# Side-chain swaps in a minibinder against a SnoaL-like domain-containing protein

Target, a SnoaL-like domain-containing protein: MVDREKAQTPEDLTRLFVERSNAGDARGVAELYEPDAVMAYPPGEVTVGRAAIEALWASVLAHRPRFTPEPPLPTLLSGDLALTSTPPSDGAGARAQVARRQPDGTWLRVLDQPEFRRP

Starting minibinder: GPSERERRAARRNAEEFAERVDELPLPPSLERKARALVREVLEGEISVQIFYMKMKPFIKAESPPGDPGARRLEEDLYELYMEYRRRR

Here is the predicted structure of the unmutated complex.
């Protein structure tokens, strides 16, 4: 049985998100999140839980869109929590995620704000 | 299920959304993609929310980094989407 790669660093989560999105792998995208993770997406809505995140991304990825890596800001670490983020670019808003170190030492996202904009 | 009144309102809202998308200054290749996705919205196959999320990578893929046209389009699409949400 082939298992998916687990994130060994908080930055691996972003890389794996892009790779799995480009592969159309909505379950693999959702597996980057804790079971009860919260995503503030689509804008103005909140998607709660791994199952809901999978369903949302299954709908989005049906056409196999091409996502590109974005230059990140430096990761902030405090104990078992990490903040990863990207600055706003080209009118698309900024992104920020909180990840948590798991008992096995790998990382999962717990909070995700993929499109942060000025009010 | 939804009432007849609610169904008619939803159709009008989707039609208004489609008209507003047609007014966006899209490059030809993005225009073709947007029209196909708008058709799916009007046919009830995807939501406006999914339309928005699908358009984002298409805009990014069509634009060089820092392109002012892409910036304006991202902002206009976001505003149009948020206006749609307020109307329901």

All structures and binding outcomes here are computed predictions, not experimental measurements.

## Helix 3 at target Glu115

The first mutant carries p.Lys56Arg in binder helix 3. The original lysine forms a salt bridge with target Glu115, hydrogen-bonds to the Ala92 backbone and lies near Arg117. After the swap, predicted affinity is lower than for the starting design, which remains the incumbent. Arginine keeps the bridge and bonds to target Tyr41 instead of Ala92, but sits near both Arg95 and Arg117, suggesting added repulsion.

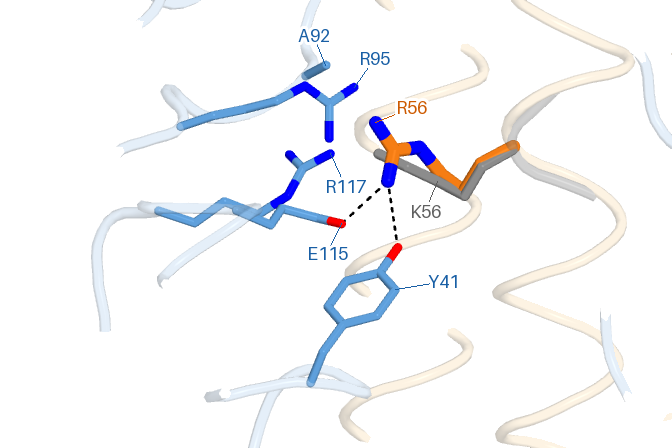
Binder p.Lys56Arg, with the old side chain gray, the new one orange, and target Tyr41, Ala92, Arg95, Glu115 and Arg117 blue. In every panel, a dashed line is a polar contact in that particular model; some don't hold up in repeat predictions, and the text doesn't count them.

The swap p.Tyr52Glu replaces a helix 3 ring that rests against target Pro43 and Glu115 and hydrogen-bonds to the latter. This mutant is predicted to associate far less readily than the incumbent. No reliable complex emerges; plausibly, packing is lost and the new carboxylate repels target Glu115.

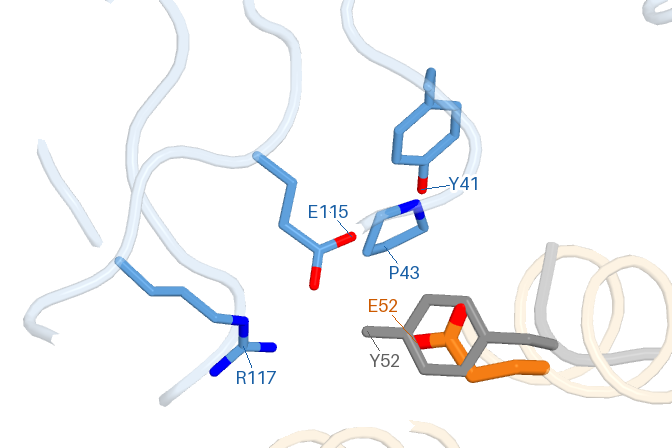
Binder p.Tyr52Glu, laid onto the earlier pose, with target Tyr41, Pro43, Glu115 and Arg117.

With p.Tyr52Met, the same tyrosine gives way to a flexible, uncharged side chain. The predicted consequence is greatly weakened binding. Placement is again uncertain. Since both replacements fare badly, the ring, its hydroxyl or both probably matter.

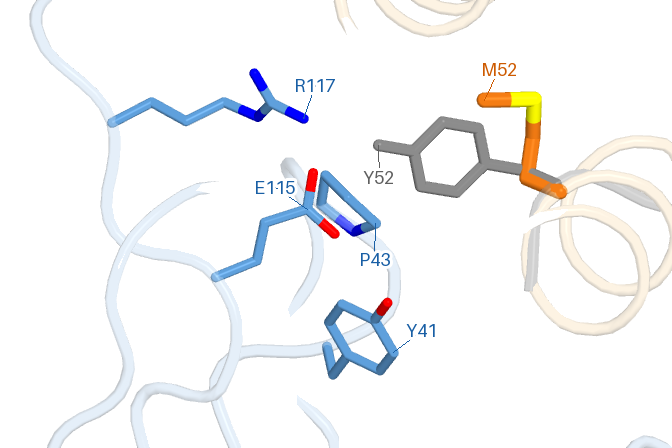
Binder p.Tyr52Met, laid onto the earlier pose, with target Tyr41, Pro43, Glu115 and Arg117.

The swap p.Lys56Ala shortens the residue that engages target Glu115 and Ala92. The modelled grip loosens sharply. The binder finds no dependable position, consistent with lysine's amino group acting as an anchor.

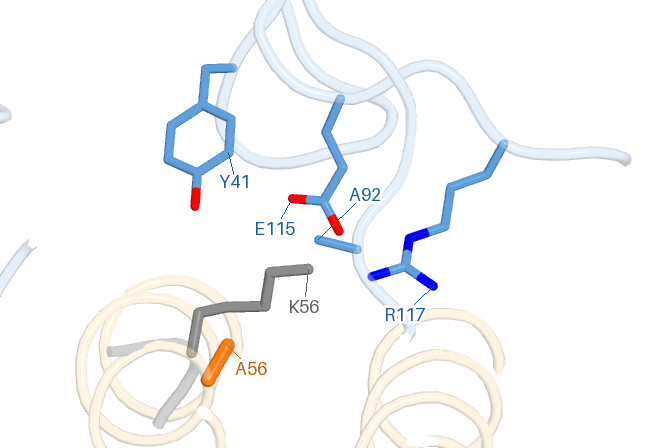
Binder p.Lys56Ala with target Tyr41, Ala92, Glu115 and Arg117.

## The flanks of the interface

In helix 4, p.Arg71Tyr changes a residue lying against target Asp90. After the swap, computed affinity is lower. Tyrosine touches target Asp90 and Gly91, but binder Lys56 and Glu74 both lose target Ala92, so the ring may disturb the fit along this loop.

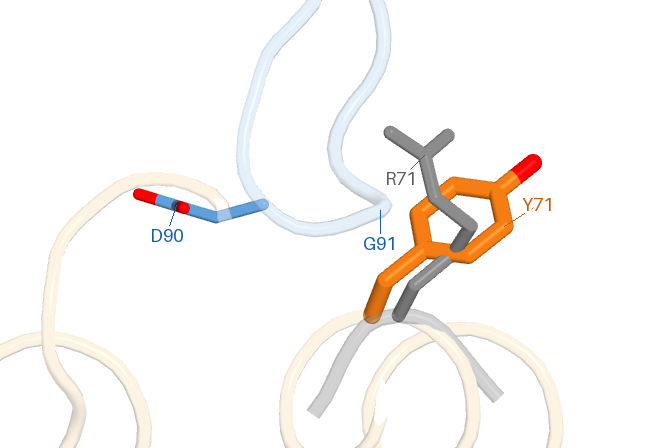
Binder p.Arg71Tyr with target Asp90 and Gly91.

In helix 3, p.Gln49Trp replaces a glutamine that touches target Pro42 and hydrogen-bonds to Glu45. The mutant is expected to associate less readily than the incumbent. Tryptophan spreads over target Tyr41, Pro42, Pro43, Leu56 and Val60, but the hydrogen bond disappears and binder Met53 loses target Pro42 and Leu56. The large ring probably competes with its neighbour for this surface.

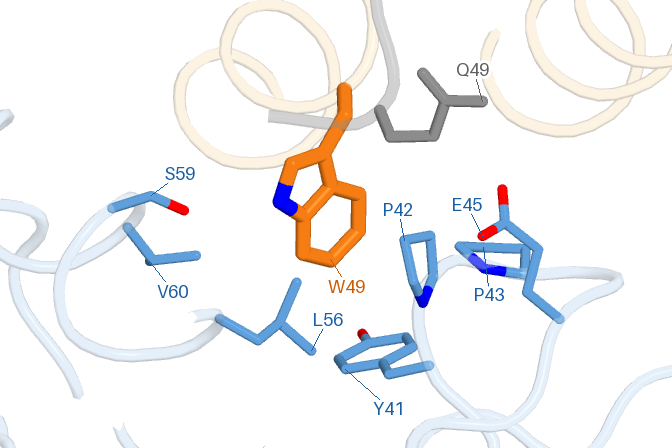
Binder p.Gln49Trp with target Tyr41, Pro42, Pro43, Glu45, Leu56, Ser59 and Val60.

The swap p.Arg71Ala trims the arginine beside target Asp90. The predicted consequence is roughly preserved binding, and the incumbent stays. Alanine still touches that aspartate, suggesting that the charge is dispensable and that tyrosine's cost comes from its rigid bulk.

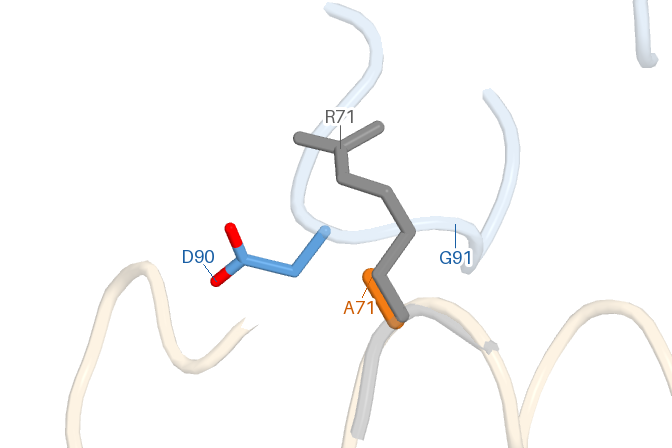
Binder p.Arg71Ala with target Asp90 and Gly91.

The swap p.Phe51Ala removes a helix 3 ring with no consistent target contact. The modelled grip tightens, and this mutant becomes the incumbent, carrying Ala51 forward. Alanine makes no consistent contact either, but binder Ala61 now touches target Arg66, and binder Glu62 pairs with its charge. The effect appears indirect, perhaps through a shift in helix packing.

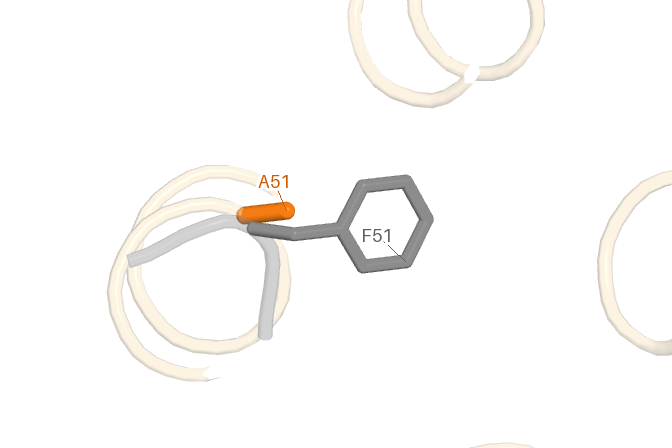
Binder p.Phe51Ala, with no target residue near enough to draw.

## Helices 3 and 4 along the target's loops

On the Ala51 background, p.Lys56Arg again replaces the lysine bonded to target Glu115 and Ala92. After the swap, predicted affinity is far lower. This time no trustworthy complex results. Both backgrounds suggest that the site needs lysine's shape as well as its charge.

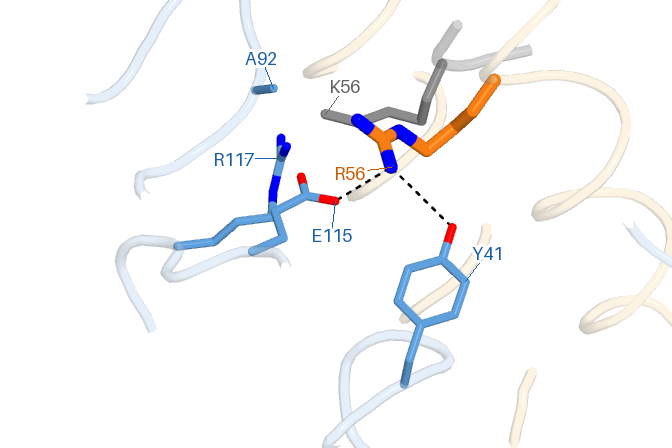
Binder p.Lys56Arg with target Tyr41, Ala92, Glu115 and Arg117.

In helix 4, p.Ala70Gly alters a residue that only grazes target Asp90. The mutant is predicted to associate far less readily. Glycine grazes the same residue, but binder Ala61 and Glu62 lose target Arg66, and binder Arg88 loses its bridge to target Glu45. Glycine's flexibility may destabilize the helix, with effects at a distance.

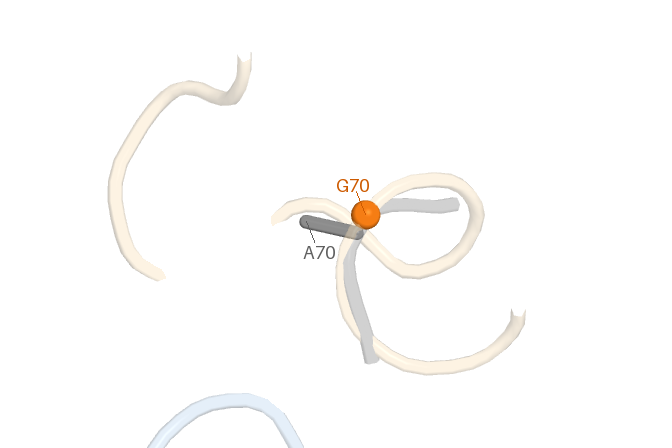
Binder p.Ala70Gly, with no target residue near enough to draw.

Further along helix 4, p.Arg85Gln replaces an arginine that lies against target Gly44, bonds to its backbone and forms a salt bridge with Glu45. The computed consequence is much weaker binding. Glutamine offers only a hydrogen bond to the target's Pro43 backbone, apparently a poor substitute for arginine's reach and charge.

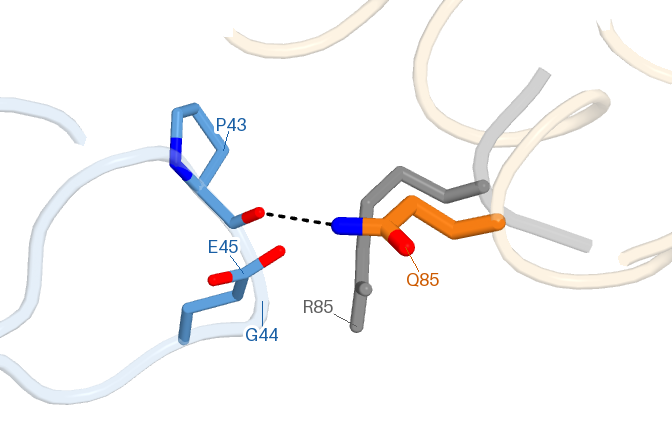
Binder p.Arg85Gln with target Pro43, Gly44 and Glu45.

The swap p.Pro57Leu changes a helix 3 proline seated on target Phe67. The predicted grip loosens. Leucine adds target Val60 and Pro65, yet binder Ile50, Tyr52 and Ala61 each lose a packing contact. Proline's compactness, or its effect on helix shape, may position these neighbours.

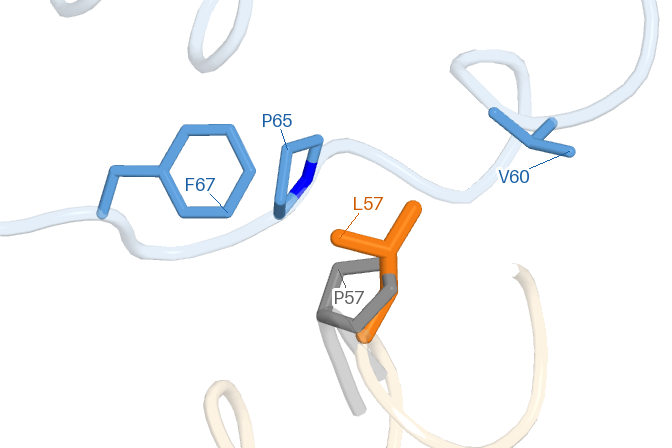
Binder p.Pro57Leu, the old binder laid onto the new pose, with target Val60, Pro65 and Phe67.

One turn on, p.Lys60Asn replaces a lysine that touches target Thr68, pairs with Glu70 and hydrogen-bonds to Ser89. After the swap, modelled affinity is lower. Asparagine merely brushes target Thr68 and Glu70, and presumably lacks the length and charge to hold them.

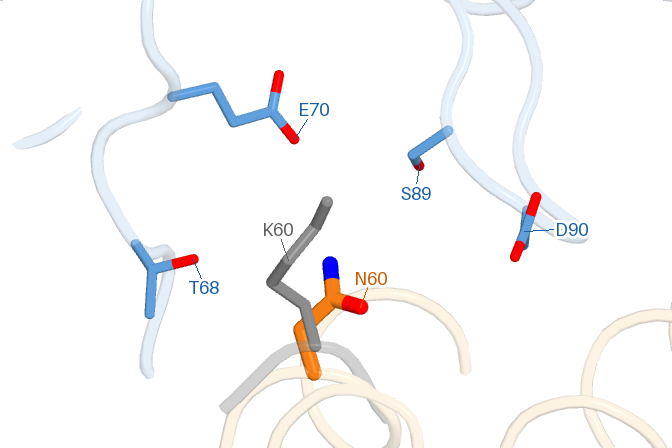
Binder p.Lys60Asn with target Thr68, Glu70, Ser89 and Asp90.

The swap p.Lys56Asn puts a neutral amide where lysine meets target Glu115 and Ala92. The mutant is expected to associate far less readily. Asparagine scarcely reaches target Tyr41, Glu115 and Arg117, and binder Glu74 loses target Gly91 and Ala92. Together with arginine and alanine, this points to a need for a long, slender cation.

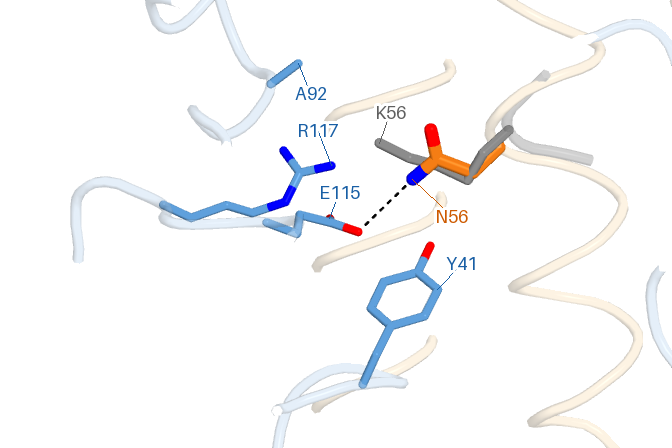
Binder p.Lys56Asn with target Tyr41, Ala92, Glu115 and Arg117.

In helix 4, p.Tyr81Val replaces a tyrosine that leans on target Pro43 and bonds to its backbone. The predicted consequence is greatly weakened binding. Valine makes no lasting target contact, probably because it is too short, and binder Ala61 and Glu62 release target Arg66.

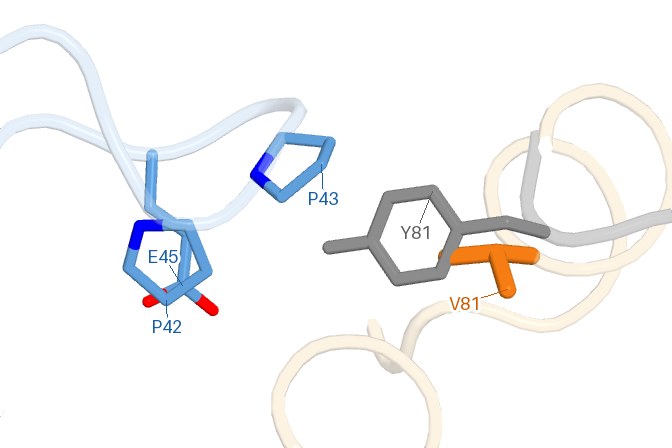
Binder p.Tyr81Val with target Pro42, Pro43 and Glu45.

The swap p.Tyr78Phe removes the hydroxyl from a helix 4 ring contacting target Pro43 and Arg117. The computed grip loosens. Phenylalanine keeps both contacts and adds target Glu115, but binder Arg85 loses its bonds to target Gly44 and Glu45. The hydroxyl may help orient the helix, although it has no evident bond of its own here.

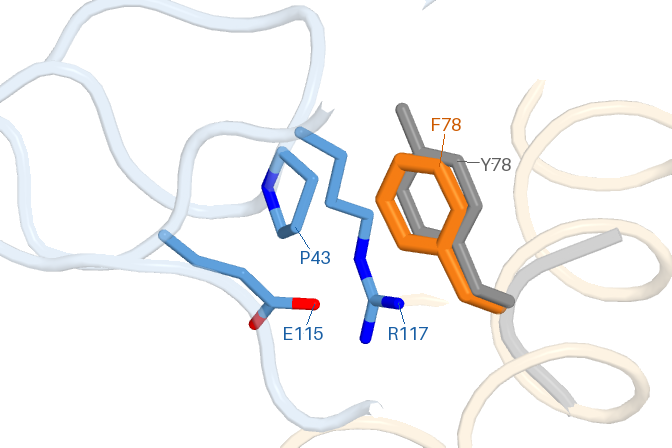
Binder p.Tyr78Phe with target Pro43, Glu115 and Arg117.

## The target's helical face and the Arg117 edge

In helix 3, p.Met53Leu changes a residue nestled among target Tyr41, Pro42, Leu56, Trp57 and Val60. After the swap, predicted affinity is far lower. The binder cannot be placed reliably. Leucine is also hydrophobic, so the pocket probably depends on methionine's flexible, unbranched shape.

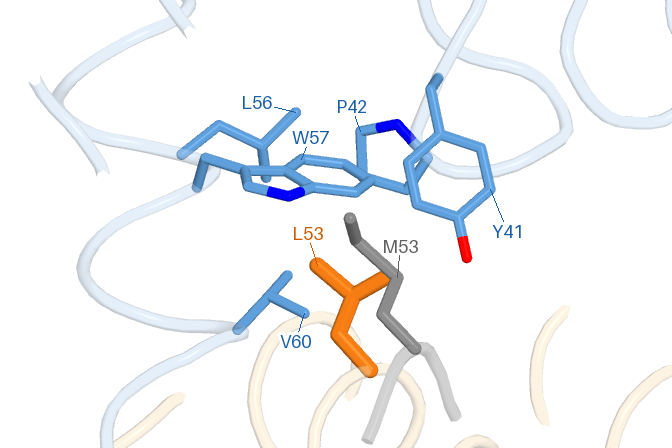
Binder p.Met53Leu with target Tyr41, Pro42, Leu56, Trp57 and Val60.

The adjacent swap, p.Lys54Val, replaces a lysine that touches target Val60 and hydrogen-bonds to His63. The mutant is predicted to associate more readily and becomes the incumbent, carrying Ala51 and Val54. Valine sits against both target residues. Binder Glu40 now bonds to target His63, binder Ile46 touches that histidine, and binder Phe58 reaches target Pro65. A compact nonpolar residue may let these surfaces close together.

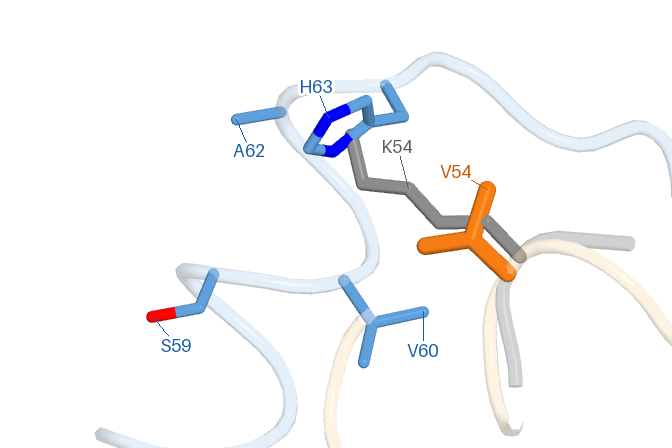
Binder p.Lys54Val with target Ser59, Val60, Ala62 and His63.

In helix 4, p.Glu74Asp shortens a glutamate that touches target Ala92 and pairs with Arg117, close to the like-charged Glu115. The modelled consequence is weakened binding. Aspartate keeps the bridge but moves to target Gly91, while binder Tyr52 and Tyr81 lose packing around target Pro42. Holding the bridge with a shorter side chain may pull the binder out of register.

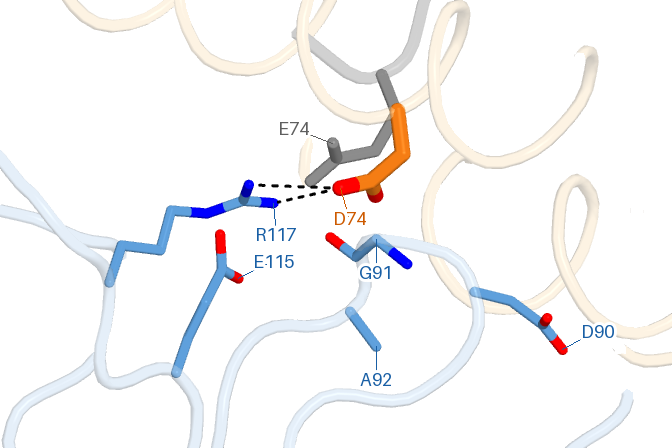
Binder p.Glu74Asp with target Asp90, Gly91, Ala92, Glu115 and Arg117.

## The whole interface

The best design combines p.Phe51Ala and p.Lys54Val. Its interface is modelled with confidence, and its predicted binding is far better than that of the starting design.

Final minibinder: GPSERERRAARRNAEEFAERVDELPLPPSLERKARALVREVLEGEISVQIAYMVMKPFIKAESPPGDPGARRLEEDLYELYMEYRRRR

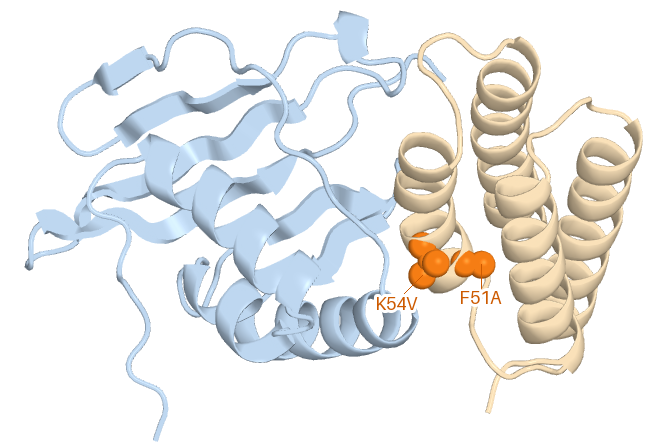
The final complex, with the target pale blue, the binder pale orange and the changed side chains as orange spheres.

The predictions favor a binder whose helix 3 places a flexible Met53 in the target's hydrophobic pocket and presents Tyr52 and Lys56 to target Glu115. Around these, they favor Gln49 over a bulky ring, a small residue at 51, a compact nonpolar one at 54, proline at 57, and Lys60 opposite target Glu70. On helix 4, they favor Tyr78 and Tyr81 beside the target's Pro42–Pro43 loop, Arg85 opposite target Glu45, and the full length of Glu74 opposite target Arg117. Binder position 71 accepts arginine or alanine.

The predictions argue against shortening the charged anchors, glycine at binder position 70, and large rings at 49 or 71. Even conservative swaps at 53, 56, 74 and 78 carry a predicted cost, and extra contacts at one position appear not to compensate for unseating its neighbours.